A patch of helices and loops that mixes leucines and tyrosines with charged side chains poses a double problem: a binder has to cover the greasy parts while leaving the polar groups with partners or with water. The patch studied here belonged to a CopG family transcriptional regulator from Gammaproteobacteria, possibly one domain of it, and the binder was a nanobody. All structures and binding effects described here were computed, not measured.

The target sequence: MPNKTKVSFAVPTNLKNELQEHVIKDGYGLRGKSKWISEAVESLFEYNEFLELISYSDEMYGFDQIETAVLDYSLKHKLDKAVVEIRKEFPTLEGVKSRIMRTAVLQRILRS

The starting nanobody: EVQLVESGGGLVQAGGSLRLSCVASGIISGLIFIAWYRQPPGNERDWVATIIPKNTEYADSVKGRFTVSRDNAKNTLYLQMNSLEPEDTATYYCWDAQRSIWGQGTLVTVSS

Predicted structure:
């Protein structure tokens, strides 16, 4: 099995555009998008009570774009574990993986 | 339409205090992923502070002097600015990352 894996998630056009702009502004190249997103996911998992953060309503409209990131296996494992934990705590939430990925991107953009 | 409106700016002496407000109109679910930015005259916008539920962060230049708070019932965020310095002179903006909207800004002028 590869030590890296592809993760896809739905995003609105505005978030996709902001992500692209920040990848450029932060000095990442075309190959650097997955690294930028991976770092965002790692930093989200370090947030105080991040499970509760994910539970807040996602007010974004128009999930009409797909973003893809290549994550190493250890981070993918953390993501899968977080999905399980969130579903246990908030069993009615839909799209938990995509919600984690979007929230990771959002919080990193907000800290720039 | 959906709008963010900042208010509370003005002229203040160095060492003084101001409290800025950011009020959302037309937003039903509240202000969840928000940041304050400022734009000094003739310069680019700089990040000031981020408030996300259970998490706040500040730029090093304002730590200990500026405090963010939230009143969810009023869809309002506050930026309390204490110990103001002339270098804090700027137009202050709030930004809603989920909706990718900016407020109009409120001018703060700190005189020596």
């Amino acid at each position: 099995m590869p030590n890296k894996t592809k993760v896809s998630f739905a995003v609105p056009t505005n978030l996709k555009n902001e992500l692209q702009e920040h990848v450029i502004k932060d000095g990442y190249g075309l190959r650097g998008k997955s690294k930028w997103i991976s770092e965002a996911v790692e930093s989200l998992f370090e947030y105080n009570e991040f499970l509760e953060l994910i539970s807040y309503s996602d007010e974004m409209y128009g999930f009409d774009q797909i973003e893809t990131a290549v994550l190493d296996y250890s981070l993918k494992h953390k993501l899968d574990k977080a999905v399980v934990e969130i579903r246990k705590e908030f069993p009615t939430l839909e799209g938990v993986k995509s919600r984690i990925m979007r929230t990771a991107v959002l919080q990193r953009i907000l800290r720039s | 339409e959906v709008q963010l409106v900042e208010s509370g700016g003005g002229l203040v002496q160095a060492g003084g205090s101001l409290r800025l407000s950011c009020v959302a109109s037309g937003i039903i679910s509240g202000l969840i992923f928000i940041a304050w930015y400022r734009q000094p005259p003739g310069n680019e916008r700089d990040w000031v502070a981020t408030i996300i539920p259970k998490n706040t962060e500040y730029a090093d230049s304002v730590k200990g002097r500026f405090t963010v708070s939230r009143d969810n019932a009023k869809n309002t965020l506050y930026l309390q600015m204490n110990s103001l310095e002339p270098e804090d002179t700027a137009t202050y903006y709030c930004w809603d990352a989920q909706r990718s909207i900016w407020g109009q800004g409120t001018l703060v002028t700190v005189s020596s």

Residues are numbered sequentially along each chain, without an antibody numbering scheme. Each mutant carried one edit and was compared with the working design, the best found up to that point.

The first edit was Pro53Trp, in the binder's CDR2, where the proline rested against target Tyr56. When it was applied, predicted binding stayed about the same, so the proline was kept. The tryptophan touched target Glu52, Leu53 and Tyr56 and hydrogen-bonded to Glu52, but binder Trp47 lost its hydrogen bond to the backbone of target Leu110. Gains and losses may have cancelled.

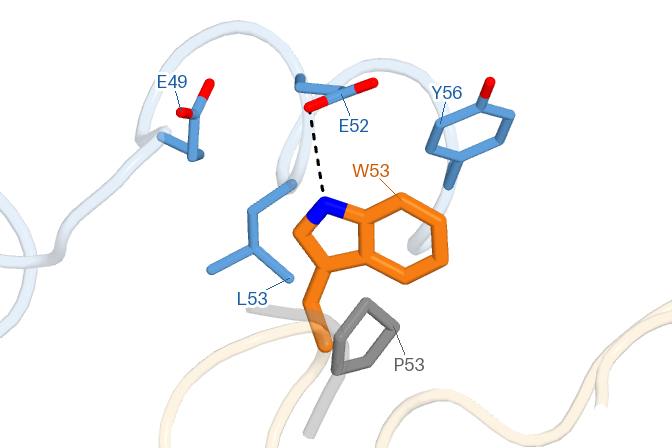
Pro53Trp near target Glu52, Leu53 and Tyr56, with the old side chain gray, the new one orange and the target's residues blue. These views use one predicted model apiece and draw its polar contacts as dashes; the description keeps to bonds found in a majority of the models.

Phe33Tyr added a hydroxyl to a CDR1 ring that lay against target Leu53, Thr103, Leu106 and Leu110. With this edit in place, predicted binding fell sharply. The mutant could not be placed reliably on the target, so its contacts offered no explanation, though burying a hydroxyl among leucines is generally costly.

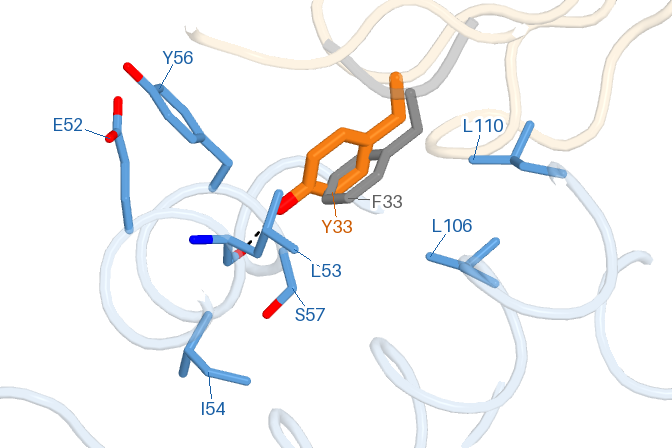
Phe33Tyr with target Leu53, Tyr56, Leu106 and Leu110.

Pro53Gly removed the binder's proline ring from beside target Tyr56. The prediction was an improvement, and this mutant became the working design. Glycine only grazed Tyr56, so its own contacts did not explain the gain. A freer backbone may have let the binder settle differently: its Phe33, for example, now lay against target Tyr56, Glu59, Met60 and Leu106.

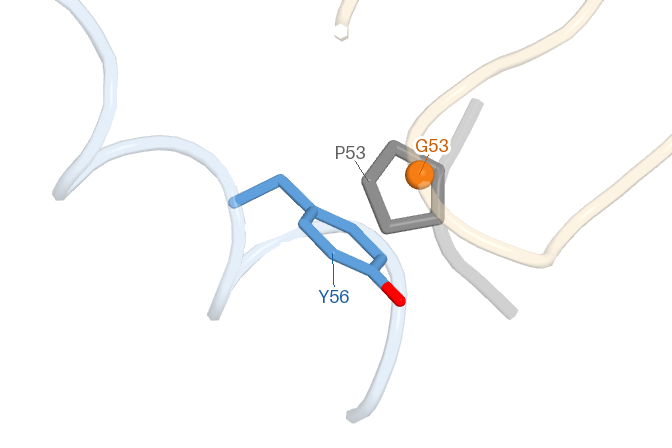
Pro53Gly beside target Tyr56, with the old binder laid onto the new pose.

Phe33Trp enlarged the binder ring that made those contacts. The computed call was far worse. The tryptophan kept target Leu106 but otherwise lay against Leu53, Thr103, Gln107 and Leu110, and binder CDR3 picked up contacts too. The larger ring probably forced a less favorable seating that the new contacts could not repay.

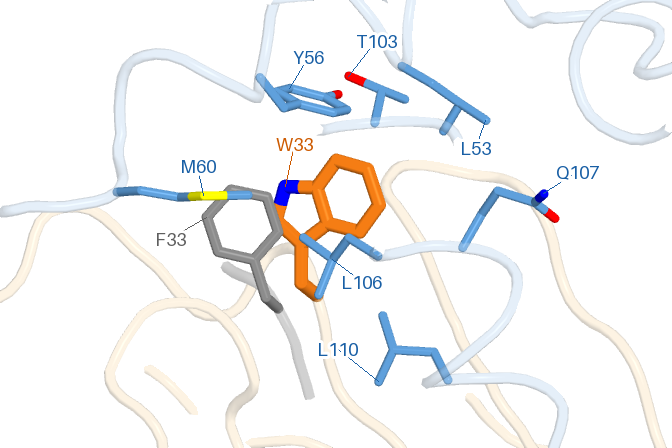
Phe33Trp among target Leu53, Tyr56, Met60, Leu106 and Leu110.

Phe33Tyr was then tried in the Gly53 background, where the phenylalanine touched target Tyr56, Glu59, Met60 and Leu106. When the hydroxyl was added, the modelled interaction weakened. The tyrosine hydrogen-bonded to the backbone of target Leu53 and touched Leu53, Tyr56, Leu106 and Leu110. Even with a partner, a polar tip seemed to suit this hydrophobic spot less than a plain ring did.

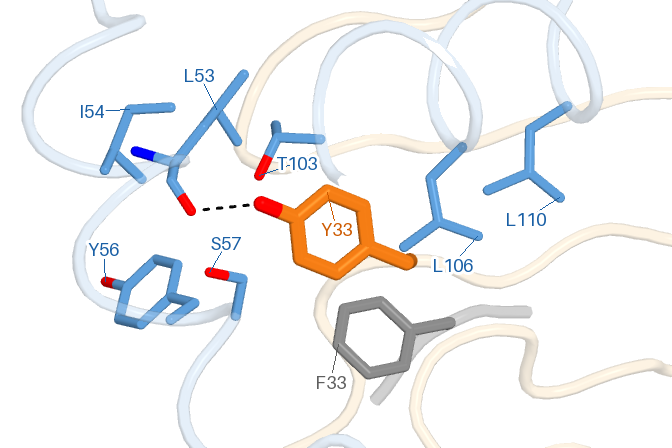
Phe33Tyr near target Leu53, Tyr56, Leu106 and Leu110.

Ile52Arg put a long, charged side chain in CDR2, where the isoleucine nestled among target Leu53, Tyr56, Gln107 and Leu110. With arginine in place, expected binding dropped steeply. It still touched Gln107 and Leu110 and hydrogen-bonded to the Gln107 backbone, but it left Leu53 and Tyr56. The likely cost was lost hydrophobic packing, together with a charge that found no acidic partner.

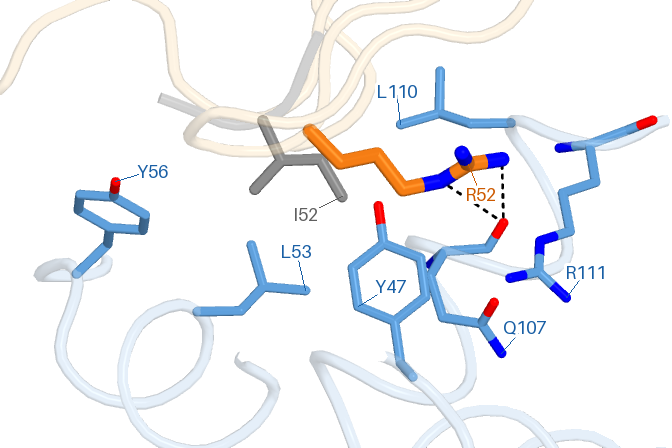
Ile52Arg among target Leu53, Tyr56, Gln107 and Leu110.

Gln98Lys changed a CDR3 residue that touched target Tyr61, hydrogen-bonded to the backbone of target Glu59, and used its own backbone to bond with target Asn14. The prediction was a regression from the working design. Lysine formed a salt bridge with target Asp58 and touched Met60 and Leu106, but gave up all the glutamine's contacts. The ion pair was apparently worth less than the arrangement it replaced.

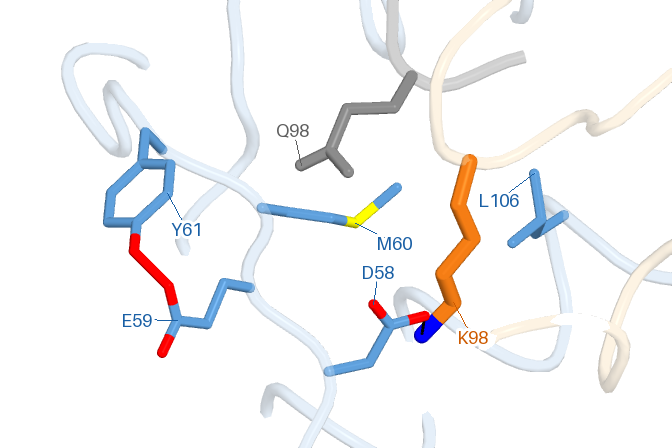
Gln98Lys with target Asp58, Glu59, Met60 and Tyr61.

Ser100Asn lengthened a CDR3 side chain that touched target Asn14 and hydrogen-bonded to target Glu18. The computed call was no real difference, and serine stayed. Asparagine kept the Asn14 contact without the Glu18 bond. Elsewhere, binder Glu57 lost its salt bridge to target Arg111 and binder Trp95 left Glu18, while binder Ala97 reached target Leu106. The contacts did not explain why those losses cost so little.

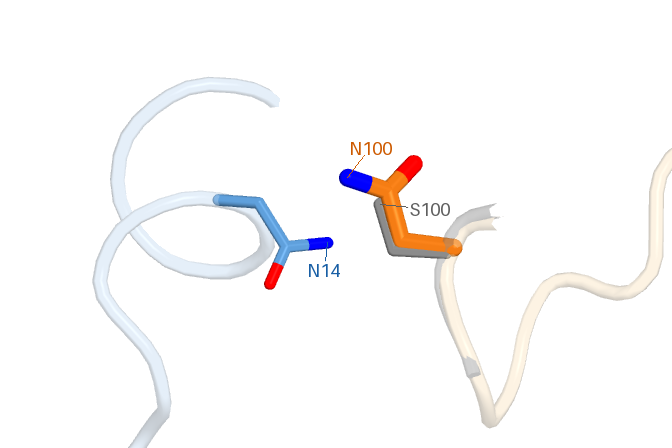
Ser100Asn beside target Asn14, with the old binder laid onto the new pose.

Ile52Thr offered a smaller, more polar residue in place of the binder isoleucine that touched target Leu53, Tyr56, Gln107 and Leu110. When it was applied, predicted binding weakened. Threonine reached only target Tyr47 and Leu53, although binder Glu57 gained a hydrogen bond to Tyr47. Like arginine, it probably failed to cover the hydrophobic surface as fully as isoleucine had.

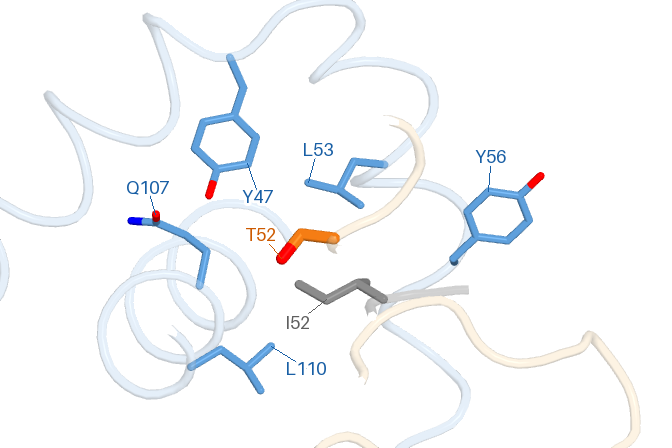
Ile52Thr with target Tyr47, Leu53, Tyr56, Gln107 and Leu110.

Ser100Glu replaced the binder serine that touched target Asn14 and bonded to Glu18. With glutamate in place, computed binding fell a long way. The new side chain hydrogen-bonded to Asn14 but no longer to Glu18. Since asparagine had lost that bond at little cost, repulsion between the two glutamates was the likelier cause.

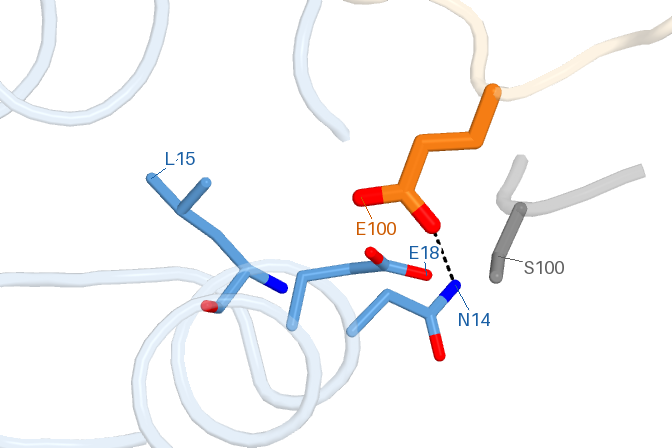
Ser100Glu near target Asn14, Leu15 and Glu18.

Phe33Glu exchanged the binder ring lying against target Tyr56, Glu59, Met60 and Leu106 for an acid. The prediction was a large regression, and no trustworthy bound arrangement emerged. On general chemistry, a carboxylate would be hard to bury beside methionine and leucine, particularly with Glu59 close by.

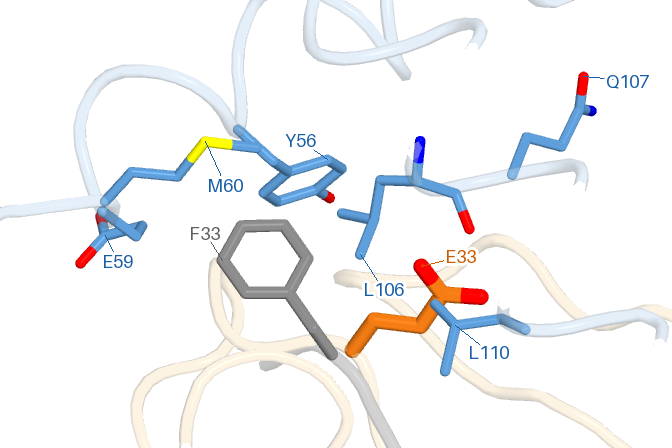
Phe33Glu laid onto the earlier design's pose, with target Tyr56, Glu59, Met60 and Leu106.

Gly53Arg restored a side chain to the CDR2 position that only skimmed target Tyr56. The computed call was worse. Arginine lay against Tyr56 and made a salt bridge with target Glu59, but binder Ile32 lost its own contact with Tyr56. The edit may have displaced that neighbor while sacrificing glycine's flexibility.

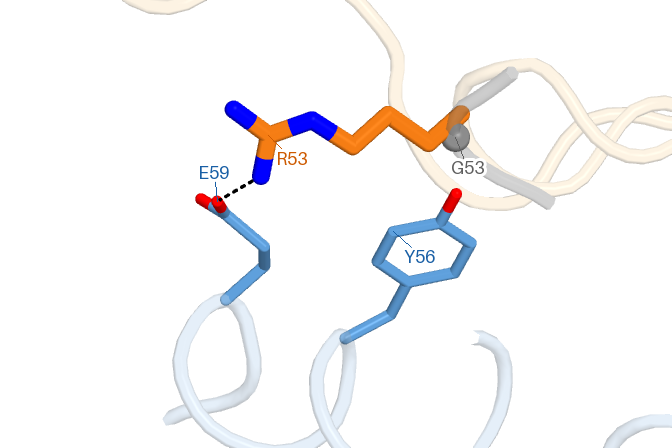
Gly53Arg with target Tyr56 and Glu59.

Asn55Val made a CDR2 residue nonpolar where the asparagine had hydrogen-bonded to target Tyr47 and touched both Tyr47 and Leu53. When it was applied, predicted binding strengthened greatly, and the mutant became the working design. Valine sat against target Glu49, Glu52 and Leu53. The bond to Tyr47 disappeared, as did one from binder Thr50 to the target Leu110 backbone. A compact hydrocarbon probably suited the leucine and the glutamates' carbon stems better than an amide, which must shed water to pack there.

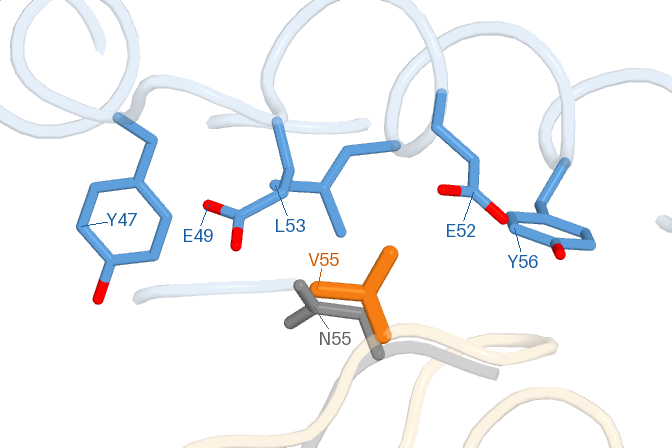
Asn55Val with target Tyr47, Glu49, Glu52 and Leu53.

Ile32Asn introduced an amide in CDR1, where the isoleucine leaned on target Tyr56 and Glu59. With it in place, expected binding fell heavily. Asparagine hydrogen-bonded to Glu59 but abandoned Tyr56. Binder Val55 also lost target Glu49, and binder Gln98 lost its bond to the Glu59 backbone. Hydrophobic contact at this position seemed to support the neighboring loops as well.

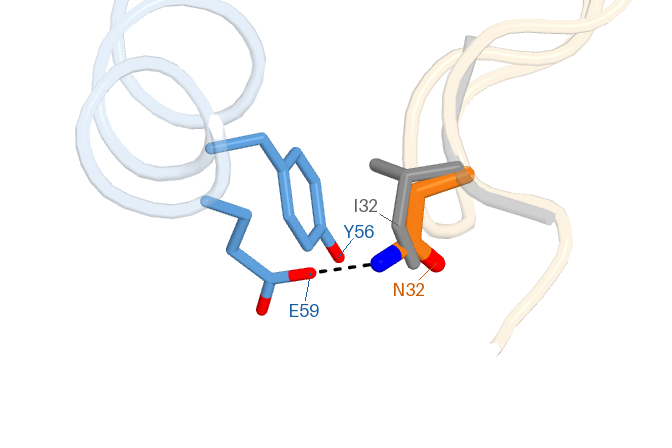
Ile32Asn beside target Tyr56 and Glu59.

Gln98Ser shortened the binder glutamine that touched target Tyr61 and bonded with Asn14 and the Glu59 backbone. The prediction was a step down from the working design. Serine kept only Tyr61, while the backbone bond to Asn14 passed to binder Ala97. Both serine and lysine had lost the link to Glu59, suggesting that glutamine's reach and amide group mattered.

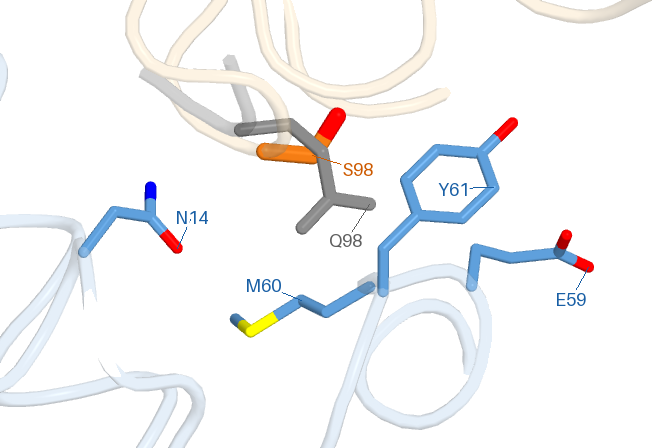
Gln98Ser with target Asn14, Glu59 and Tyr61.

Glu57Asp trimmed a methylene from a CDR2 acid that touched target Tyr47 and Arg111, hydrogen-bonding to the former and forming a salt bridge with the latter. The computed call was better, and the edit was carried forward. Aspartate kept both polar interactions and the Tyr47 contact, though it no longer lay along Arg111. The contacts showed no clear gain, but a shorter side chain may give up less freedom in making the same bonds.

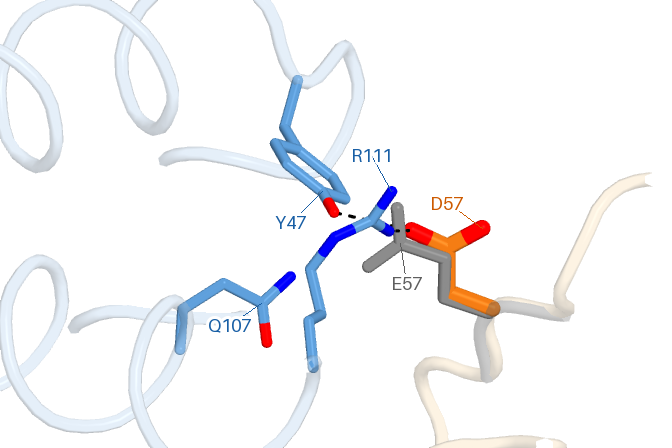
Glu57Asp with target Tyr47, Gln107 and Arg111.

Gly53Asp placed an acid at the binder position that made only glancing contact with target Tyr56. When it was applied, modelled binding weakened severely. Aspartate touched Tyr56 and binder Val55 gained target Tyr47, but binder Ile32 lost Tyr56, the Lys54 backbone lost its hydrogen bond to Tyr56, and Asp57 lost its bond to Tyr47. As with arginine, filling the space seemed to disturb the neighbors, and nearby target glutamates may have added repulsion.

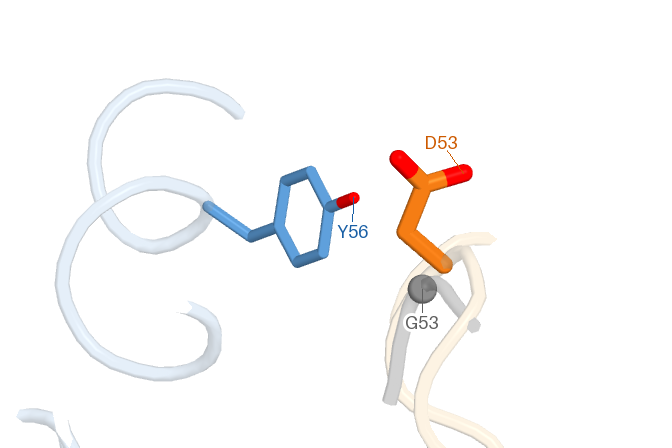
Gly53Asp beside target Tyr56.

The best design overall combined Pro53Gly, Asn55Val and Glu57Asp, all in CDR2. It was predicted to bind far better than the starting nanobody, with a confidently modelled interface.

Its sequence: EVQLVESGGGLVQAGGSLRLSCVASGIISGLIFIAWYRQPPGNERDWVATIIGKVTDYADSVKGRFTVSRDNAKNTLYLQMNSLEPEDTATYYCWDAQRSIWGQGTLVTVSS

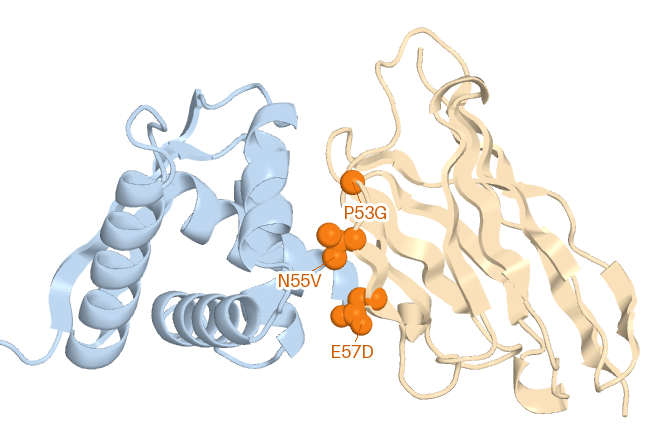
The whole final complex, with the target pale blue, the binder pale orange and the side chains that differ from the start shown as orange spheres.

For this target, the predictions favor well-fitted hydrophobic side chains over Leu53, Tyr56, Leu106 and Leu110. On the binder, that means isoleucine at 32 and 52, phenylalanine at 33 and valine at 55. Binder Ala35, Thr50, Trp95 and Ala97 also covered target Leu110 in the final model, though they were never varied. Glycine is favored at binder position 53, probably for the freedom it gives the loop.

Around this core, the predictions favor aspartate at binder position 57, facing target Tyr47 and Arg111, glutamine at 98, reaching the target Glu59 backbone, and a small neutral polar residue at 100. They argue against polar or charged replacements at binder positions 32, 33 and 52, a larger ring at 33, a charge at 53, and an acid next to target Glu18. A new hydrogen bond or salt bridge was repeatedly predicted to be a poor trade when it cost the contacts already in place.